The target was a chemoreceptor zinc-binding domain-containing protein from Caulobacter: MDLTEEAHAHARIYNELVDAVADKRQVDAAKLRADRQCNTGQWLHGPLQQRWAGNHTYLNCVEAHREFHQAAAEVADLINRGEYAEANRRLRNGNRLSMASSGLTTAFRRIRLALDTVTA

The starting binder was an antibody Fv: VH: EVQLVQSGAEVKKPGSSVKVSCKASGGTFRKAEISWVRQAPGQGLEWMGVIIPLIDTTNYAQKFQGRVTITADESTSTAYMELSSLRSEDTAVYYCARQDLSLIQRGFHYWGQGTLVTVSS VL: NFMLTQPHSVSESPGKTVTISCTRSSGSIGKLIAQWYQQRPGSAPTTVIYENSKRPSGVPDRFSGSIDSSSNSASLTISGLKTEDEADYYCQSHDFSKTIYVFGGGTKLTVL

Structure prediction before any mutation:
């Protein structure tokens, strides 16, 4: 699993929501909410879970990933209801989604280090 | 602050089952790791199993595999432990104990008050 | 699969220091993270040490934990013993890969 690319993929989700507000475009909120269906989610809840279920670095990554998708879906819901001013406020730094994005990047870095230390 | 409140004491006959509840207040339930630990009279602590709601996973100590079932209900913030085919040696105080992922620290930092289950004929 | 072995009982006078050992039966103690719990009669356990040597808020600094690789053990040390420290003490650790937790057999501390 390339966790640097997964971090970039989730950052692209953030940026797509910013663009959708600016363009007043509909977004697929249900797809964003389905955290287990993306590439990262399938990996976290697939083979990795069987080996790492009690590891707190892993569990924190699972929660950080779920939180990102929930925060993104919240913004998508606002966009789809036409609440663009509120959606734009929720996209600013210090709000749920920006904090979730930073938390997920940190979680990806930590789990990569943990996986690297298991190679012995 | 997280608090764990367990269901009341029970008296059971051999061969029957018991289901003990553990209701959490405070914290975010999906971020909990809930273990069940029992203590027979005059004996030490014995880990029975764990539920991790975040990933829908349970794991049981080998000794209890096949007799114990641990479940959780997120809507009520309650975990359950059911022990079947009860024997007299299952007489014990049953504790729920919680680790909280949001604290980023290991250890059972929150314990229920305990539930006495007496198995007698 | 491993066991954690503790002495059955220890005793010491108020004001003195006691150390309770917790020895891993197989594999290295250095590959575990040890916790310690205090249990007074009739009460649920409470955490006094977690992650080998850390104290929860409210636990006095006279409680300390350590790891000794040469004896393959974790230790709980209580200095300045008080009569209120009379309790049972359990070490605990876990296997991350299988979500399995193991308790030591417990040590009764008597403060004479």
């Amino acid at each position: 699993m390339d966790l640097t690319e997964e971090a970039h993929a989730h950052a692209r989700i953030y940026n797509e929501l910013v663009d959708a507000v600016a363009d007043k475009r509909q977004v697929d909120a249900a797809k964003l909410r389905a955290d287990r269906q993306c590439n990262t989610g399938q990996w976290l809840h697939g083979p990795l879970q069987q080996r790492w279920a009690g590891n707190h670095t892993y569990l924190n990554c699972v929660e950080a990933h779920r939180e990102f998708h929930q925060a993104a879906a919240e913004v998508a819901d606002l966009i789809n209801r036409g609440e663009y001013a509120e959606a734009n406020r929720r996209l600013r730094n210090g709000n749920r989604l920006s904090m979730a994005s930073s938390g997920l990047t940190t979680a990806f870095r930590r789990i990569r280090l943990a996986l690297d230390t298991v190679t012995a | 602050e997280v608090q764990l409140v367990q269901s009341g004491a029970e008296v059971k006959k051999p061969g029957s089952s018991v289901k003990v509840s553990c209701k959490a207040s405070g914290g975010t339930f999906r971020k909990a790791e809930i273990s069940w630990v029992r203590q027979a009279p005059g004996q030490g602590l014995e880990w029975m199993g764990v539920i991790i709601p975040l990933i829908d996973t349970t794991n049981y100590a080998q000794k209890f595999q096949g007799r114990v079932t641990i479940t959780a209900d997120e809507s009520t913030s309650t975990a359950y432990m059911e022990l079947s085919s009860l024997r007299s040696e299952d007489t014990a105080v049953y504790y729920c104990a919680r680790q909280d992922l949001s604290l980023i620290q290991r250890g059972f930092h929150y314990w229920g008050q305990g539930t006495l289950v007496t198995v007698s004929s | 699969n491993f066991m954690l072995t503790q002495p059955h009982s220890v005793s010491e006078s108020p004001g003195k220091t006691v150390t309770i050992s917790c020895t891993r039966s197989s594999g290295s103690i250095g590959k575990l993270i040890a916790q310690w719990y205090q249990q007074r009669p009739g009460s649920a356990p409470t955490t006094v040490i977690y992650e080998n040597s850390k104290r929860p808020s409210g636990v006095p600094d006279r409680f300390s934990g350590s790891i000794d690789s040469s004896s393959n053990s974790a230790s709980l040390t209580i200095s300045g013993l008080k009569t209120e420290d009379e309790a049972d003490y359990y070490c605990q650790s876990h296997d991350f890969s299988k979500t399995i937790y193991v308790f030591g057999g417990g040590t009764k501390l008597t403060v004479l």

The site was a mostly helical patch of the target, with hydrophobic Leu59 and Val62 bordered by polar Gln49, His56 and Asn60 and charged Arg36, Glu63 and Arg66. The antibody's heavy chain (HC) made most of the contacts, while its light chain (LC) reached a short target loop around Gly54. Residues are numbered sequentially along each chain, without an antibody numbering scheme. All structures and binding effects in this ranked series of variants were computed, and none was measured in an experiment.

In round one, the HC Leu54→His replacement was predicted to reduce affinity sharply. In the parent, meaning the best design so far, this CDR-H2 leucine rested against target Val62 and Glu63. The variant could not be placed confidently on the target, but a polar ring was plausibly a poor match for valine. Leucine stayed.

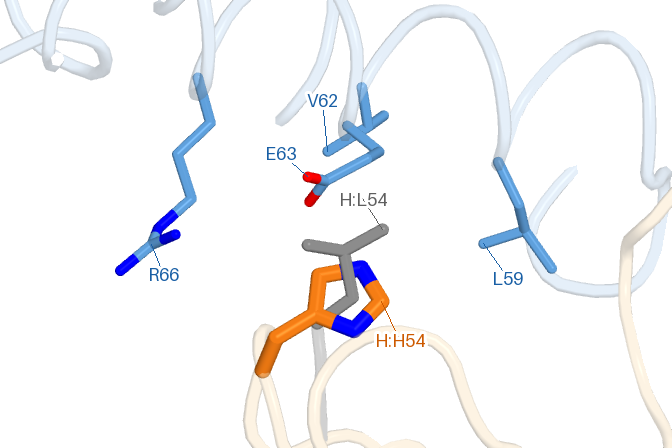
HC Leu54→His is overlaid on the parent's pose, with the old side chain gray, the new one orange, and target Leu59, Val62, Glu63 and Arg66 blue. These views use one predicted model apiece and draw its polar contacts as dashes; the description keeps to bonds found in a majority of the models.

For HC Gln105→His, the computed binding verdict was unfavorable. The glutamine, in CDR-H3, had only grazed target His56, and the variant gave no reliable pose. So faint a contact did not explain the loss, and the parent was kept.

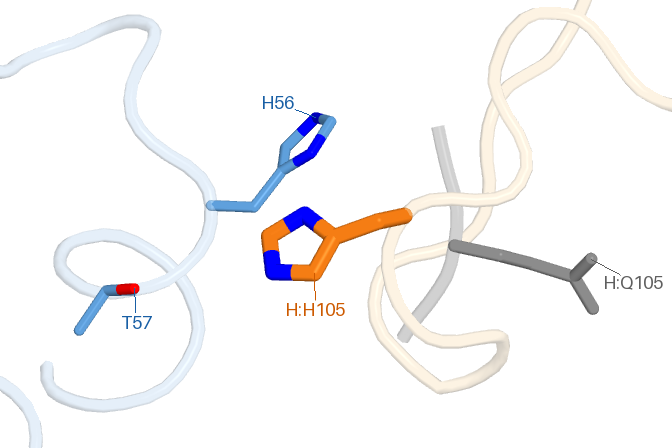
HC Gln105→His is shown near target His56 and Thr57.

Per the model, HC Leu54→Asn probably impaired recognition severely. Asparagine is close to leucine in size, yet no dependable complex emerged. This suggested that filling the space beside target Val62 and Glu63 was not enough, and that the side chain also had to be nonpolar. Leucine was retained.

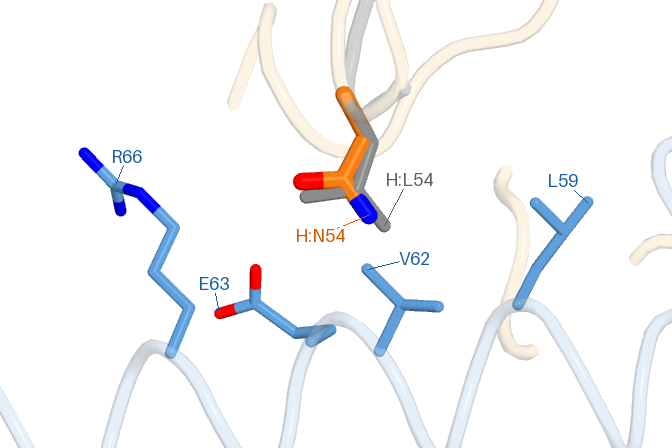
HC Leu54→Asn is overlaid on the parent's pose beside target Leu59, Val62, Glu63 and Arg66.

Round four, HC Thr57→Asp, was flagged for a large drop in predicted affinity. The CDR-H2 threonine had hydrogen-bonded to target Gln49, whereas the variant's placement was uncertain. Aspartate cannot donate a hydrogen bond as a hydroxyl does, and its charge is costly to shield from water, so either could have mattered. The parent stood.

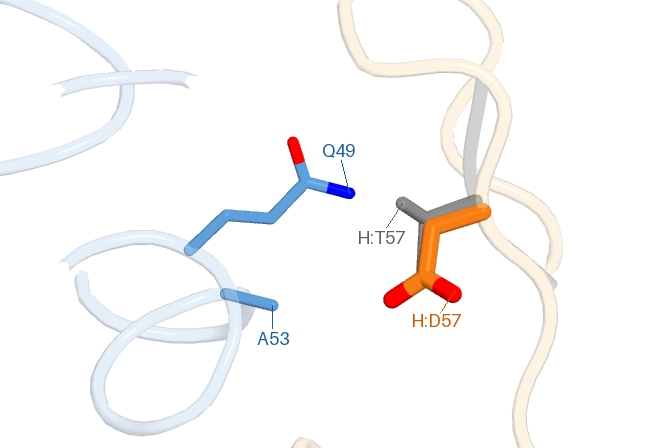
HC Thr57→Asp appears with target Gln49 and Ala53.

The HC Ile104→Asn replacement enhanced predicted affinity. Isoleucine in this CDR-H3 position had just brushed target Asn60, and asparagine made no consistent contact, so the contacts did not account for the gain. A polar side chain may simply have suited a spot with so little to pack against. This variant became the parent.

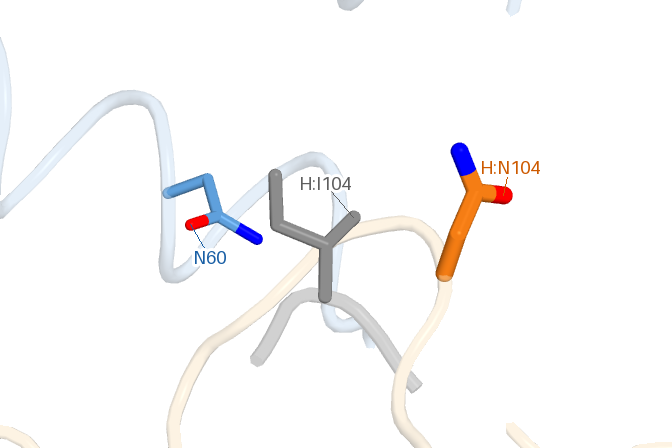
HC Ile104→Asn is shown beside target Asn60.

With LC Ser97→Gln, the modelled verdict on binding was neutral. Both side chains only skimmed target Arg51 from CDR-L3, so the longer polar group apparently found nothing more to hold. Serine was kept.

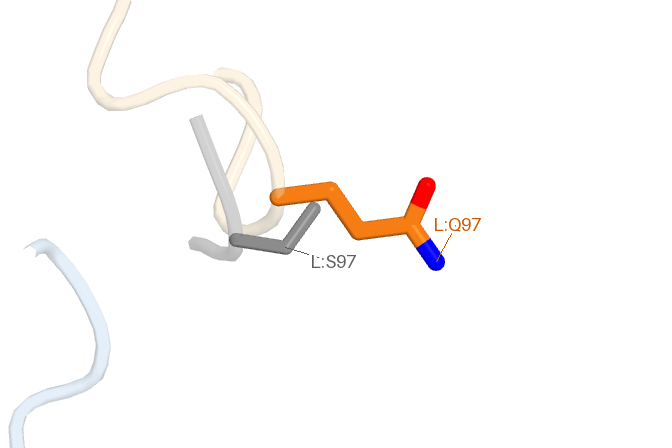
LC Ser97→Gln is shown with no target residue near enough to draw.

According to the model, HC Leu101→Phe probably enhanced recognition greatly. In the parent, this CDR-H3 leucine leaned on target Leu59 alone. Phenylalanine lay against target His56, Leu59, Asn60 and Glu63, and its backbone hydrogen-bonded to Asn60. HC Asn104 also gained a hydrogen bond to that same target asparagine. The broad, flat ring likely covered more of the helix and helped seat the loop. The replacement was carried forward.

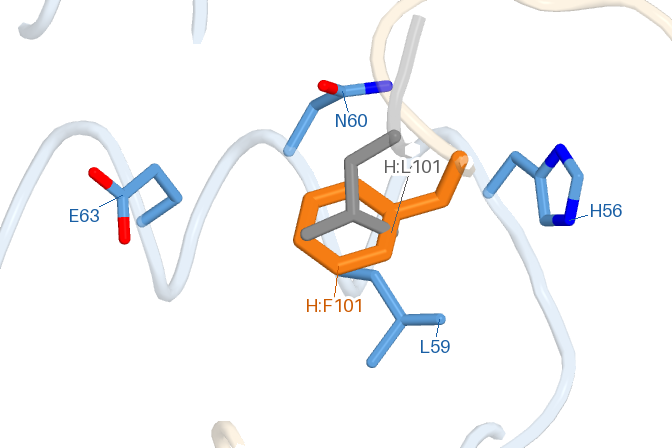
HC Leu101→Phe appears among target His56, Leu59, Asn60 and Glu63.

Round eight, HC Phe101→Tyr, registered a steep fall in computed affinity. Tyrosine kept the packing on target His56, Leu59 and Asn60, along with the backbone hydrogen bond, but lost contact with Glu63. Elsewhere, HC Asn104 lost its bond to target Asn60, and HC Leu54 picked up target Leu59. The added hydroxyl may have been hard to accommodate, nudging the ring out of its best position. Phenylalanine remained.

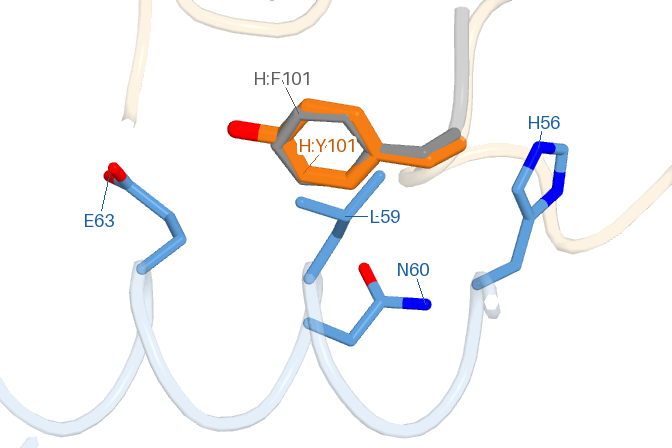
HC Phe101→Tyr is drawn with target His56, Leu59, Asn60 and Glu63.

The HC Leu54→Trp replacement cut predicted affinity heavily. The parent's leucine packed against target Val62 and Glu63 while its backbone hydrogen-bonded to Arg36, and the variant had no trustworthy pose. Tryptophan is largely hydrophobic, so bulk seemed the likelier problem. The parent was unchanged.

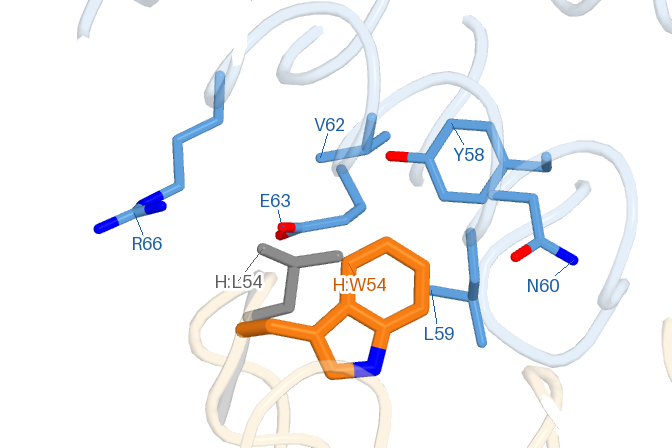
HC Leu54→Trp is overlaid on the parent's pose, near target residues including Leu59, Val62 and Glu63.

For HC Arg30→Glu, the predicted effect on binding was unfavorable. This CDR-H1 arginine had formed a salt bridge with target Glu63 while lying against the like-charged Arg66. Glutamate reversed the arrangement, pairing with target Arg66 and sitting close to Glu63. Each version had one attraction and one repulsion, so arginine's longer reach and extra packing may have made the difference. Arginine stayed.

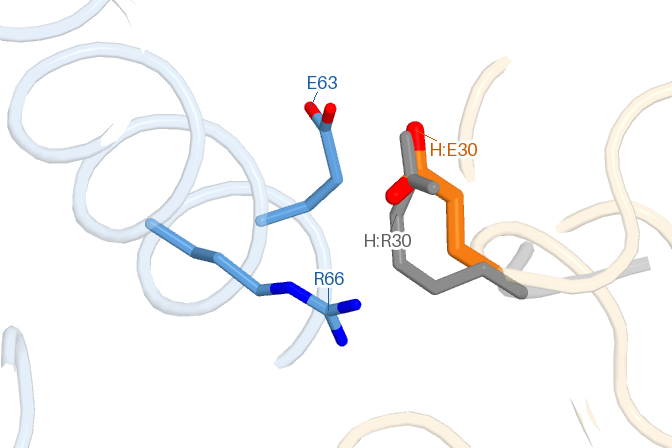
HC Arg30→Glu is shown with target Glu63 and Arg66.

Per the model, HC Ile52→Phe probably left recognition intact. The ring preserved this CDR-H2 position's contact with target Leu59 and added Ala53 and Gly54 in the target loop, while HC Asn104 lost its hydrogen bond to target Asn60. The changes may have offset each other, and isoleucine was retained.

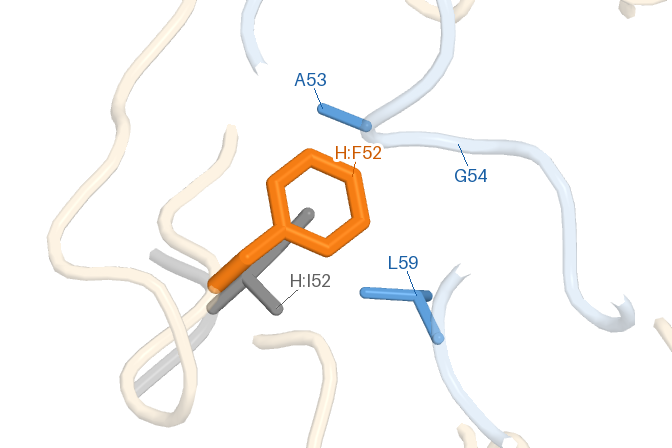
HC Ile52→Phe appears beside target Ala53, Gly54 and Leu59.

Round twelve, HC Glu33→Ile, was flagged for a rise in predicted affinity. The CDR-H1 glutamate had hydrogen-bonded to target His56 and pressed against Leu59, and isoleucine kept only the leucine contact. Target His56 also lost a hydrogen bond from HC Arg106 but gained one with HC Gln99. A hydrocarbon was plausibly a better neighbor for target Leu59 than a carboxylate, especially as the histidine still had a partner. This variant became the parent.

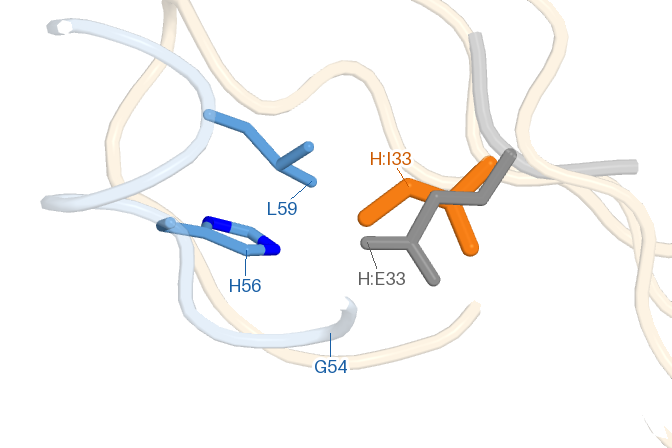
HC Glu33→Ile is drawn with target Gly54, His56 and Leu59.

The HC Leu54→Ile replacement was neutral for computed affinity. Isoleucine held on to target Val62 and Glu63 and kept the backbone bond to Arg36, though it no longer reached Leu59. The packing of HC Arg30 on target Glu63 and the bond from HC Gln99 to target His56 also disappeared, at no evident cost. A branched hydrocarbon of the same size seemed sufficient here, but the parent kept its leucine.

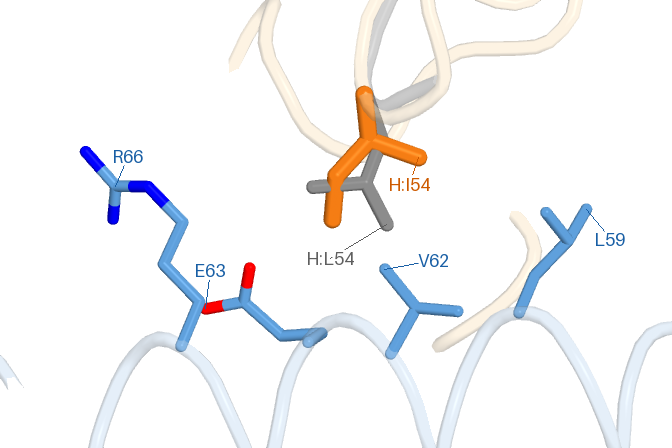
HC Leu54→Ile is shown against target Leu59, Val62, Glu63 and Arg66.

With HC Ile55→Tyr, the modelled binding verdict was strongly unfavorable. This CDR-H2 isoleucine had nestled among target Gln49, Ala53, Tyr58, Leu59 and Val62. The variant could not be positioned with confidence, and a long, rigid ring with a polar tip was probably too much for so enclosed a space. Isoleucine stayed.

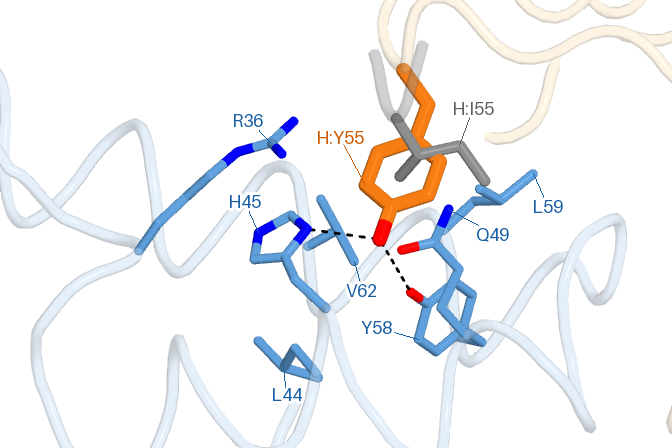
HC Ile55→Tyr appears among target residues including Gln49, Tyr58, Leu59 and Val62.

By the model's estimate, HC Asp56→Gln probably left recognition about the same. The CDR-H2 aspartate's salt bridge with target Arg36 gave way to a glancing touch. The ion pair may have been worth little, as often happens where water competes for both charges. The replacement was not carried forward.

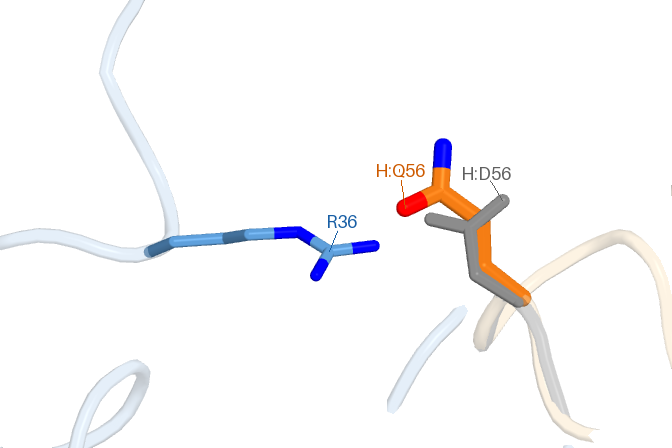
HC Asp56→Gln is shown beside target Arg36.

The best design overall carried HC Glu33→Ile/Leu101→Phe/Ile104→Asn. It ranked far above the start in predicted binding, and its interface was modelled with confidence.

Its sequence was: VH: EVQLVQSGAEVKKPGSSVKVSCKASGGTFRKAIISWVRQAPGQGLEWMGVIIPLIDTTNYAQKFQGRVTITADESTSTAYMELSSLRSEDTAVYYCARQDFSLNQRGFHYWGQGTLVTVSS VL: NFMLTQPHSVSESPGKTVTISCTRSSGSIGKLIAQWYQQRPGSAPTTVIYENSKRPSGVPDRFSGSIDSSSNSASLTISGLKTEDEADYYCQSHDFSKTIYVFGGGTKLTVL

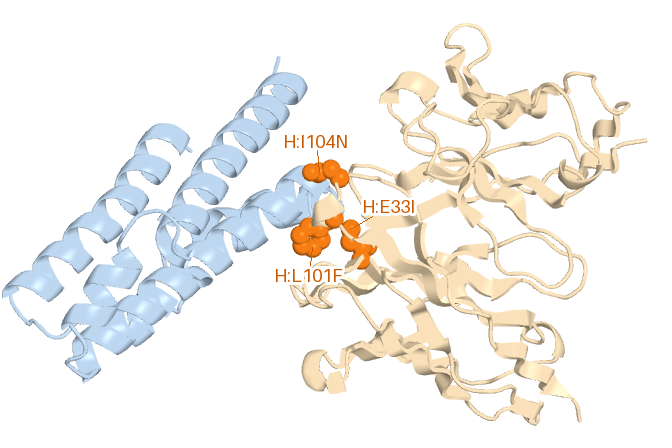
The whole final complex is shown with the target pale blue, the binder pale orange, and the side chains that differ from the start as orange spheres.

Taken together, the predictions favored a closely fitted nonpolar surface over target Leu59 and Val62. That meant phenylalanine at HC 101, isoleucine at HC 33 and HC 55, and leucine or isoleucine at HC 54, with room for isoleucine or phenylalanine at HC 52. Around this core, they favored HC Thr57 for its hydrogen bond to target Gln49, HC Arg30 opposite target Glu63, and polar HC Asn104 near target Asn60. The charge at HC 56 and the choice of serine or glutamine at LC 97 mattered little.

The replacements to avoid, on these predictions, were polar or oversized side chains at HC 54, tyrosine at HC 55 or HC 101, acidic residues at HC 30, HC 33 or HC 57, and histidine at HC 105. An aromatic ring paid off only at HC 101, and even there a single extra hydroxyl carried a large predicted penalty.